The target is the UPF0102 protein CKL_1410 from Clostridium kluyveri.

Target sequence: MHSFNKDIGSLGEDIAKNYLNQIGYTVLERNFRCKVGEIDIIGKDGDYICFIEVKSRYGKLYGNPCESVNYPKRLKIYKAANIYMLRKKLFKFNFRFDVIEIIFNTYNDVPSIKLIKDAFQI

Starting binder sequence: GAEAVREFYATKERLRRRIEELVRGGGADPRGLRLVRNYLEAVDPDDAPEEQLDVIEETLDDLAEAAR

Backbone model:
Amino acid sequence: MHSFNKDIGSLGEDIAKNYLNQIGYTVLERNFRCKVGEIDIIGKDGDYICFIEVKSRYGKLYGNPCESVNYPKRLKIYKAANIYMLRKKLFKFNFRFDVIEIIFNTYNDVPSIKLIKDAFQI
Amino acid sequence: GAEAVREFYATKERLRRRIEELVRGGGADPRGLRLVRNYLEAVDPDDAPEEQLDVIEETLDDLAEAAR
């Protein structure tokens, strides 16, 4: 039974995209993939190209629920980001890694959204 | 295999020299050269190197053409 896990992941990405647009990002691309890695959302926030990891889950709060992205995952994101920057010739922009967490609950259909700009560096 | 790894390092060294030539020429966008150099040094021979080296070489071709 894999459809329910797919549902919150896909729904979380849609919610993240809409939220990012609402707060002034321009969403450039979703689900960018290459042989060395993948990136959930690529957006622009002012002079930054932002490579955004989306984390979706159910839960009540666990104090600090936003888990850090582990080093192997950071490396894959970094490699994919470099390919994207080179292919799109985005030499004049800085880039940044953001994390957005979408936390669903069982009481209503309004998730909690946590955006951490510049969440990690390589 | 060992032959593929040797070819990888030969290609990486060739691309390093090409970057240095473009730096010395003074006409290529230094921001693009810096991004390419940083990425070239991060390419791992065991993690799909061909796509990464191809993108690097294509970018250097474009930077060289724009510098003419």

All structures and binding outcomes described here come from computation rather than experiment.

Introduced into the starting binder, which serves as the initial reference, L40Y is predicted to impair binding. Neither leucine nor tyrosine at this position in the binder's second helix holds a steady contact with the target. Binder D44 gains a salt bridge to target K79, so the contacts do not explain the loss. The reference is unchanged.

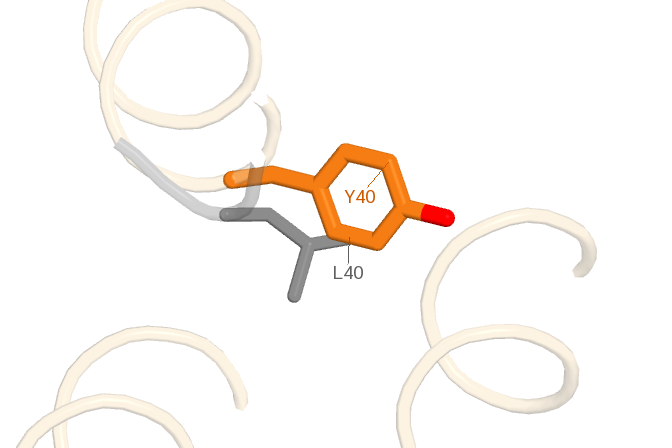
L40Y, with no target residue near enough to draw; close-ups show the old side chain in gray, the new one in orange and target residues in blue. Throughout, dashed lines are the polar contacts of just the one model drawn; the text follows the consensus of the predictions, so the two can differ.

The D44E mutant is predicted to bind far more strongly than the reference. In the loop between the binder's second and third helices, D44 only grazes target K79, and E44 has no steady target contact. Binder Y39 does gain contact with K79, which may point to an indirect effect but hardly accounts for so large a gain. This mutant becomes the reference.

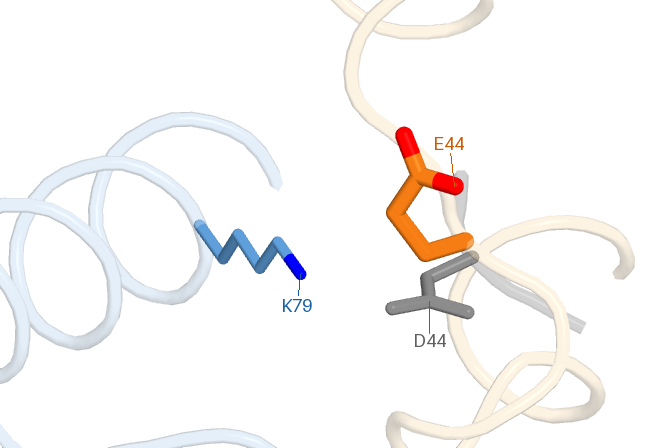
D44E beside target K79.

The predicted outcome of E51Q is a loss of binding. In the binder's third helix, E51 touches target K35 and I83, hydrogen-bonds to the K35 backbone and forms a salt bridge with target R87. Glutamine preserves everything except the salt bridge, which suggests that the negative charge itself matters. The mutation is dropped.

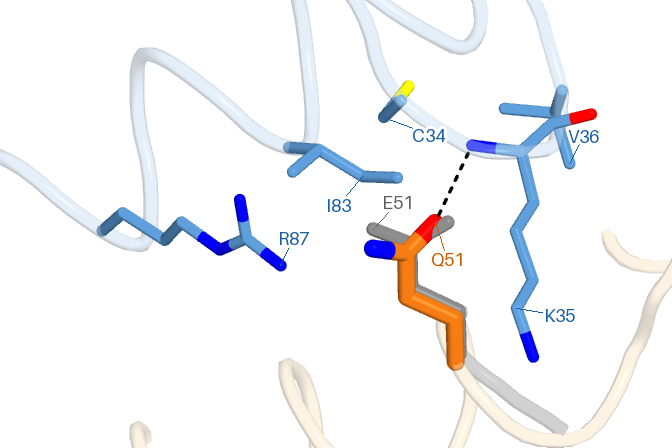
E51Q with target C34, K35, V36, I83 and R87.

G32A, Q52K and T59A, applied together, yield a far looser predicted binder. In the reference, binder G32 and T59 touch target F91, the former only marginally, and binder Q52 lies against target V36. The mutant cannot be placed reliably on the target. An added lysine may be unwelcome on this basic surface, but no single mutation can be blamed, and none is kept.

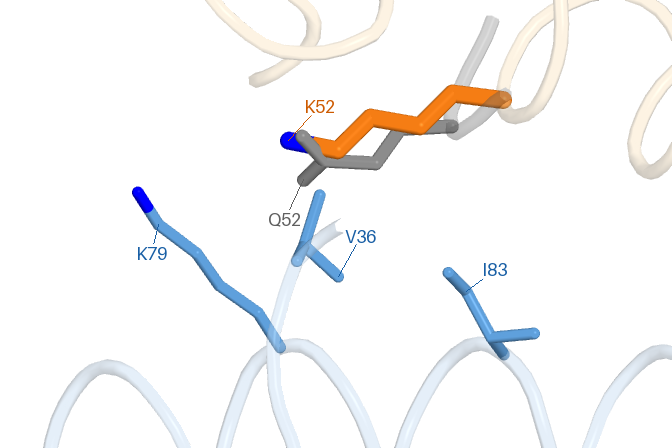
Q52K with target V36, K79 and I83.

In the presence of D47Y, predicted binding is greatly diminished. Binder D47, in the loop, forms a salt bridge with target K79, while the mutant has no dependable bound structure. Replacing a small acid with a bulky, neutral ring probably removes an important electrostatic anchor. D47 is retained.

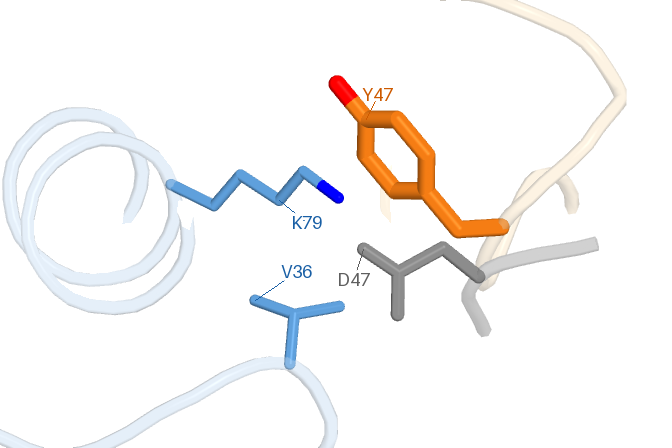
D47Y with target V36 and K79.

Swapped into the reference, Y39L boosts predicted binding. In the second helix, binder Y39 hydrogen-bonds to the backbone of target K79 and touches K79, N82, I83 and L86. Leucine gives up the hydrogen bond and I83 but keeps the rest. Binder A42 now reaches target K79 and binder A48 reaches target V36, although binder E51 and D62 lose their packing against target I83 and K89, respectively. The smaller side chain may let this region sit closer to the target. The mutant becomes the reference.

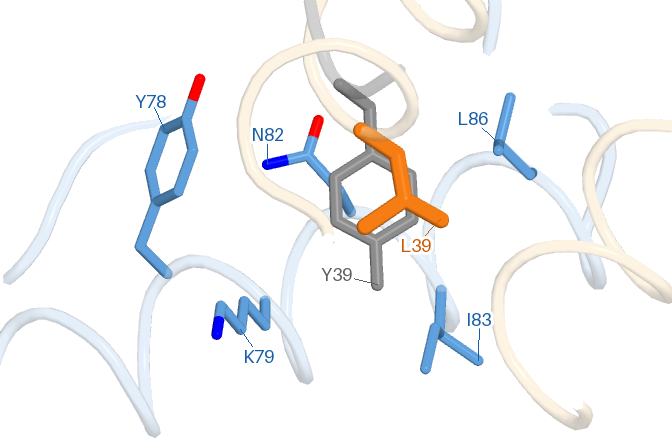
Y39L with target Y78, K79, N82, I83 and L86.

The E51A mutant is expected to bind less strongly than the reference. Alanine still touches target K35 but loses the hydrogen bond to its backbone, the contact with target C34 and the salt bridge to target R87. Binder L39 picks up target I83, while binder A48 leaves target V36. As with glutamine, the missing charge is a likely cause, and E51 stays.

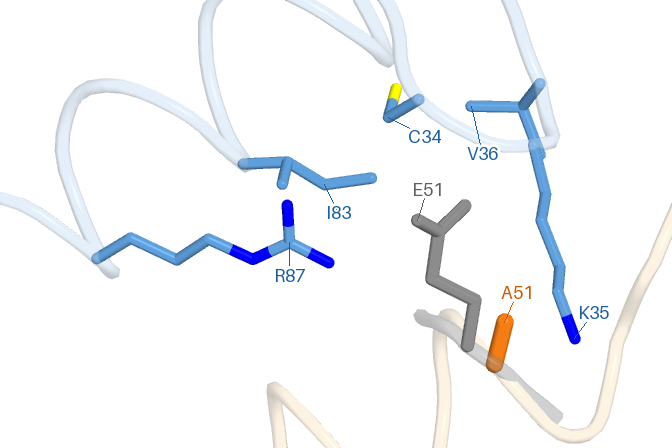
E51A with target C34, K35, V36, I83 and R87.

For T59M, the computed result is weaker binding. In the third helix, binder T59 rests against target F91, whereas methionine meets target I83 and L86. Binder D29 gains target F91 and binder N38 hydrogen-bonds to target Y78, but binder L39 loses target L86 and binder A48 loses target K35 and V36. The longer side chain seems to push the binder into a less favorable position. It is not adopted.

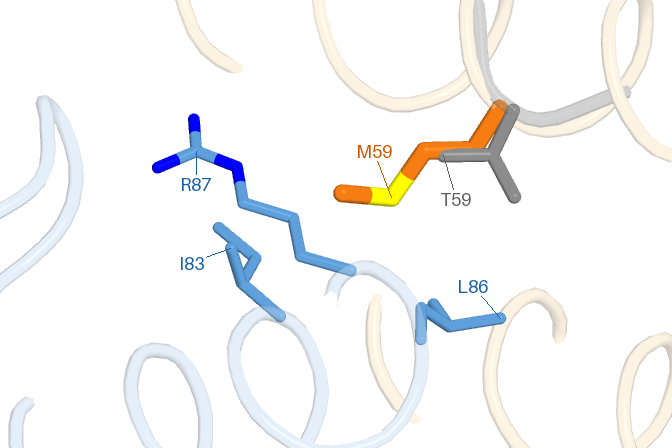
T59M with target I83, L86 and R87, with the old binder laid onto the new pose.

Combining V36D, L39G and E51P yields a much weaker predicted binder. In the reference, binder V36 and L39 both cover target L86, and binder E51 pairs with target R87. No reliable complex emerges for the mutant. The mutations put a charge beside a hydrophobic residue, remove a central side chain and the R87 partner, and place glycine and proline in helices. Any of these could be responsible, and all are discarded.

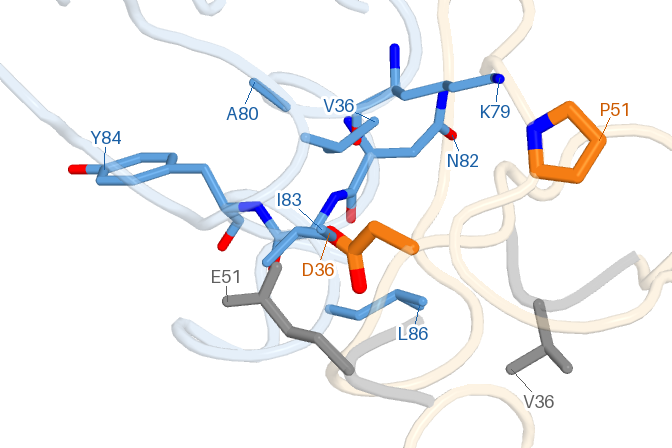
E51P and V36D near target V36, K79, I83 and L86, with the mutant laid onto the earlier design's pose.

With Q52L, binding appears greatly diminished in the prediction. Glutamine and leucine at this third-helix position both touch target V36 and I83. Nearby, however, binder A48, E51 and V55 lose their packing against target V36, C34 and R87, respectively. The branched side chain may disturb its neighbors' fit, though this only partly explains so large a drop. Q52 is retained.

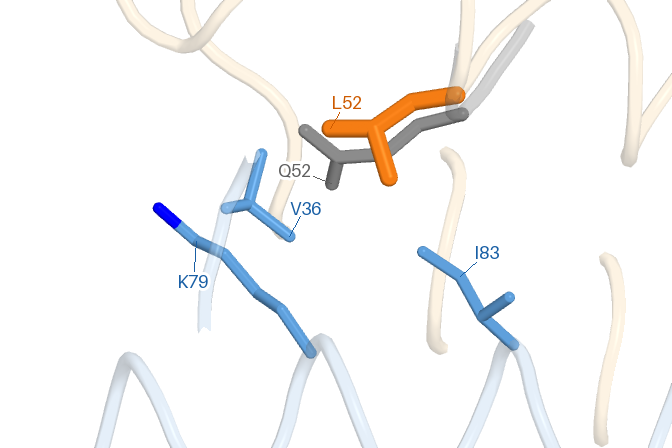
Q52L with target V36, K79 and I83.

Introduced together, N38L, L40Y and A42V improve predicted binding. Binder N38 only brushes target Y78 and N82, whereas L38 makes a hydrophobic contact with target F95. Binder V42 keeps the alanine's contacts with target Y78 and K79 and offers more nonpolar surface. Binder Y40 has no steady target contact, and binder E51 now also lies against target R87. Since L40Y alone was unfavorable in the starting binder, the other two mutations are the likelier source of the gain, but neither is isolated. All three enter the reference.

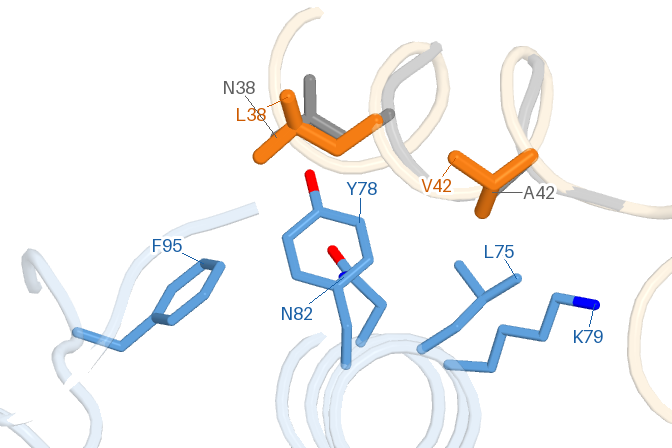
A42V and N38L with target L75, Y78, K79, N82 and F95.

The E44P mutant is predicted to bind less strongly than the reference. Binder E44 by now forms a salt bridge with target K79, which proline only grazes. The salt bridge from binder D47 to target K76 also disappears, as do the contacts of binder V42 with target K79 and binder A48 with target V36. Both the lost charge and a stiffer loop may contribute. E44 stays.

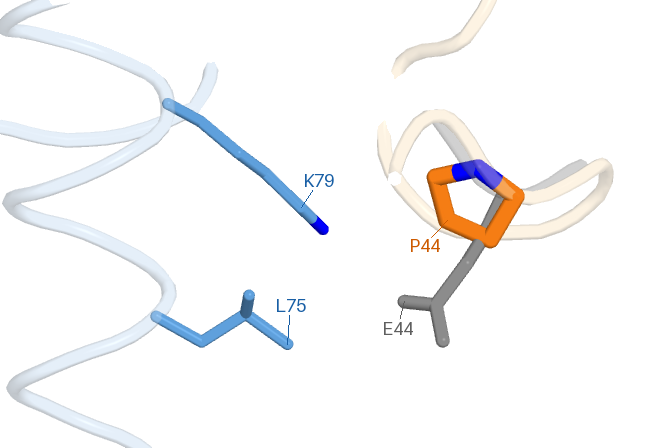
E44P with target L75 and K79.

The computed outcome of L63F is essentially no change in binding. Near the end of the third helix, leucine and phenylalanine both meet target F91, while binder R31 loses its contact with that ring in the mutant. The larger residue may simply trade one contact for another. The reference keeps L63.

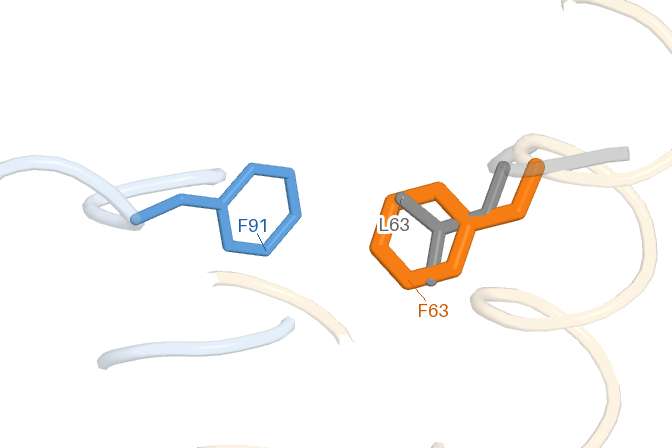
L63F beside target F91.

V55M yields a binder whose predicted affinity is about equal to that of the reference. In the third helix, binder V55 touches target I83, L86 and R87, and methionine keeps L86 and R87. Binder E51 gains a hydrogen bond to the backbone of target V36 but no longer lies along target R87, and binder Q52 reaches target K79. These changes seem to cancel, and V55 is kept.

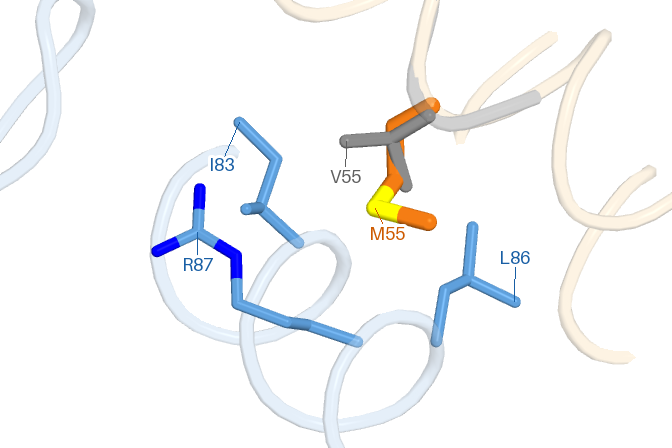
V55M with target I83, L86 and R87.

In the presence of R31A, L38I and D47E, predicted binding falls sharply. On the binder, A31 keeps target F91 but loses target K92, and I38 touches target Y78 instead of F95. Binder E47 pairs with target K79 but no longer with K76. Binder L35 also loses target M85 and F95, and binder L39 loses target K79. Thinner hydrophobic packing and weaker charge pairing could both contribute, but the mutations cannot be separated. None is carried forward.

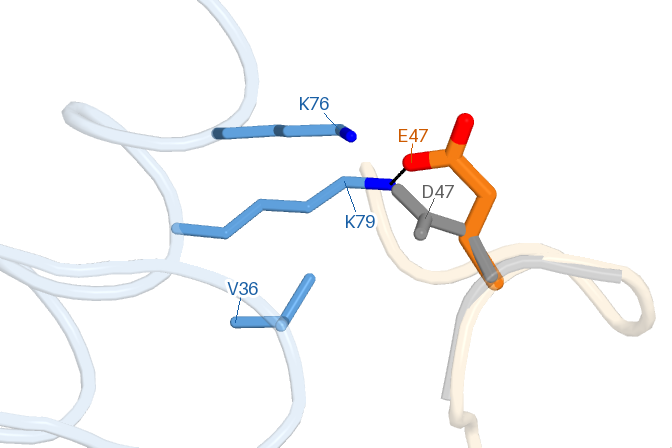
D47E with target V36, K76 and K79.

Swapped into the reference, L39I impairs predicted binding. Leucine spans target K79, N82 and L86, whereas isoleucine touches N82 and I83. Binder L35 gains target L86, but binder E44 loses its salt bridge to target K79, and binder E51 and Q52 lose packing against target R87 and I83, respectively. The two side chains are the same size, so branching next to the backbone is the likely problem. L39 stays.

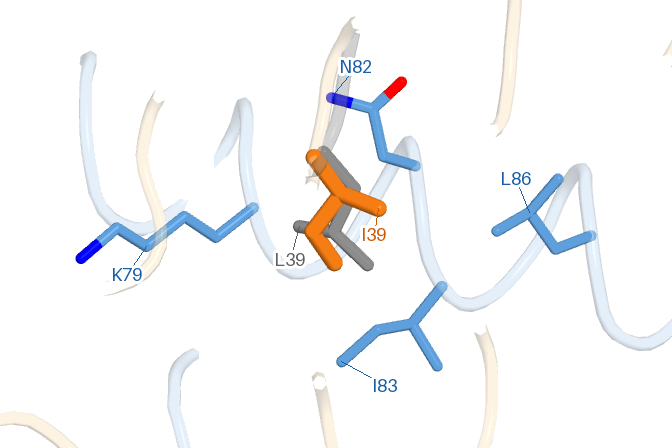
L39I with target K79, N82, I83 and L86.

The mutant carrying L35F, D47E and T59R is expected to bind far less strongly than the reference. In the reference, binder L35 nestles among target M85, F91 and F95, binder D47 pairs with target K76 and K79, and binder T59 touches target L86 and F91. The mutant's placement is too uncertain to assign contacts. Crowding of the hydrophobic patch, added positive charge and altered loop geometry are all possible causes. The set is rejected.

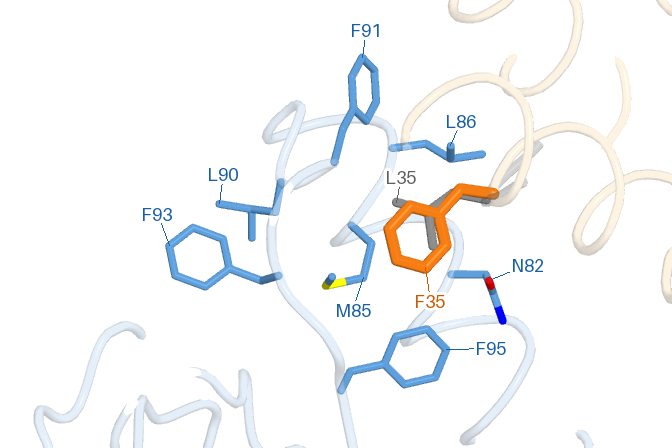
L35F near target M85, L86, F91 and F95, with the mutant laid onto the earlier design's pose.

The predicted outcome of L35I, Q52L and V55I together is a loss of binding. Binder I35 exchanges target F95 for L86, binder L52 keeps target V36 and I83, and binder I55 loses target I83. Binder D47 comes to lie against target K79, but the salt bridges from binder E44 to target K79 and from D47 to target K76 vanish, and binder L39 leaves target L86. Q52L was unfavorable alone and may contribute here. The reference stands.

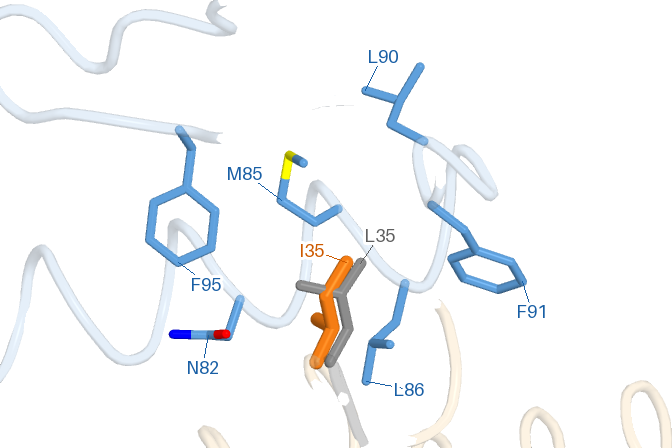
L35I with target N82, M85, L86, L90, F91 and F95.

The best design carries N38L, Y39L, L40Y, A42V and D44E. It is predicted to bind far better than the starting binder, and its interface is modelled with confidence.

Final binder sequence: GAEAVREFYATKERLRRRIEELVRGGGADPRGLRLVRLLYEVVEPDDAPEEQLDVIEETLDDLAEAAR

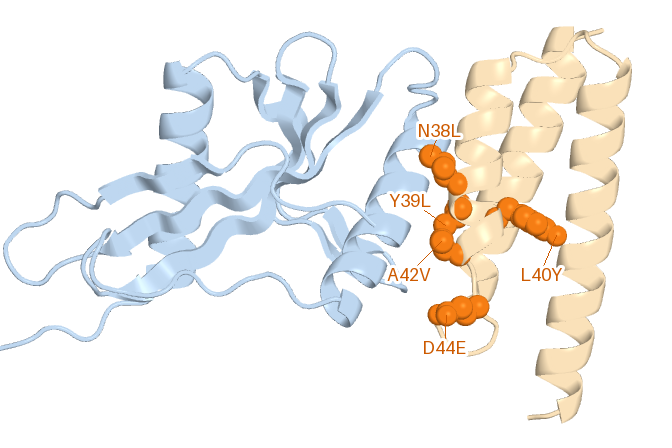
The final complex, with the target in pale blue, the binder in pale orange and the side chains that differ from the start as orange spheres.

The predictions favor a binder that covers the target's hydrophobic residues with medium-sized side chains and meets the surrounding basic residues with acids. In the second helix, binder L35 and L38 cover target F95, with L35 also reaching M85 and F91, and binder V42 meets target Y78 and K79. Binder position 39, facing target K79, N82 and L86, does better with leucine than with tyrosine or isoleucine. In the third helix, binder V55, T59 and L63 line the target surface from I83 and L86 to F91, which binder R31 also touches. Methionine at binder position 55 and phenylalanine at 63 are tolerated without predicted gain.

Among the charged positions, the predictions favor binder E51 against target R87 and the K35 backbone, binder D47 against target K76 and K79, and glutamate at binder position 44, which pairs with K79 in the final model. Binder D62 adds a salt bridge to target K89 that no mutation tests directly. The predictions disfavor removing the acid at binder position 44, 47 or 51, lengthening binder T59 to methionine, and replacing binder Q52 with leucine, even though it faces the nonpolar target residues V36 and I83.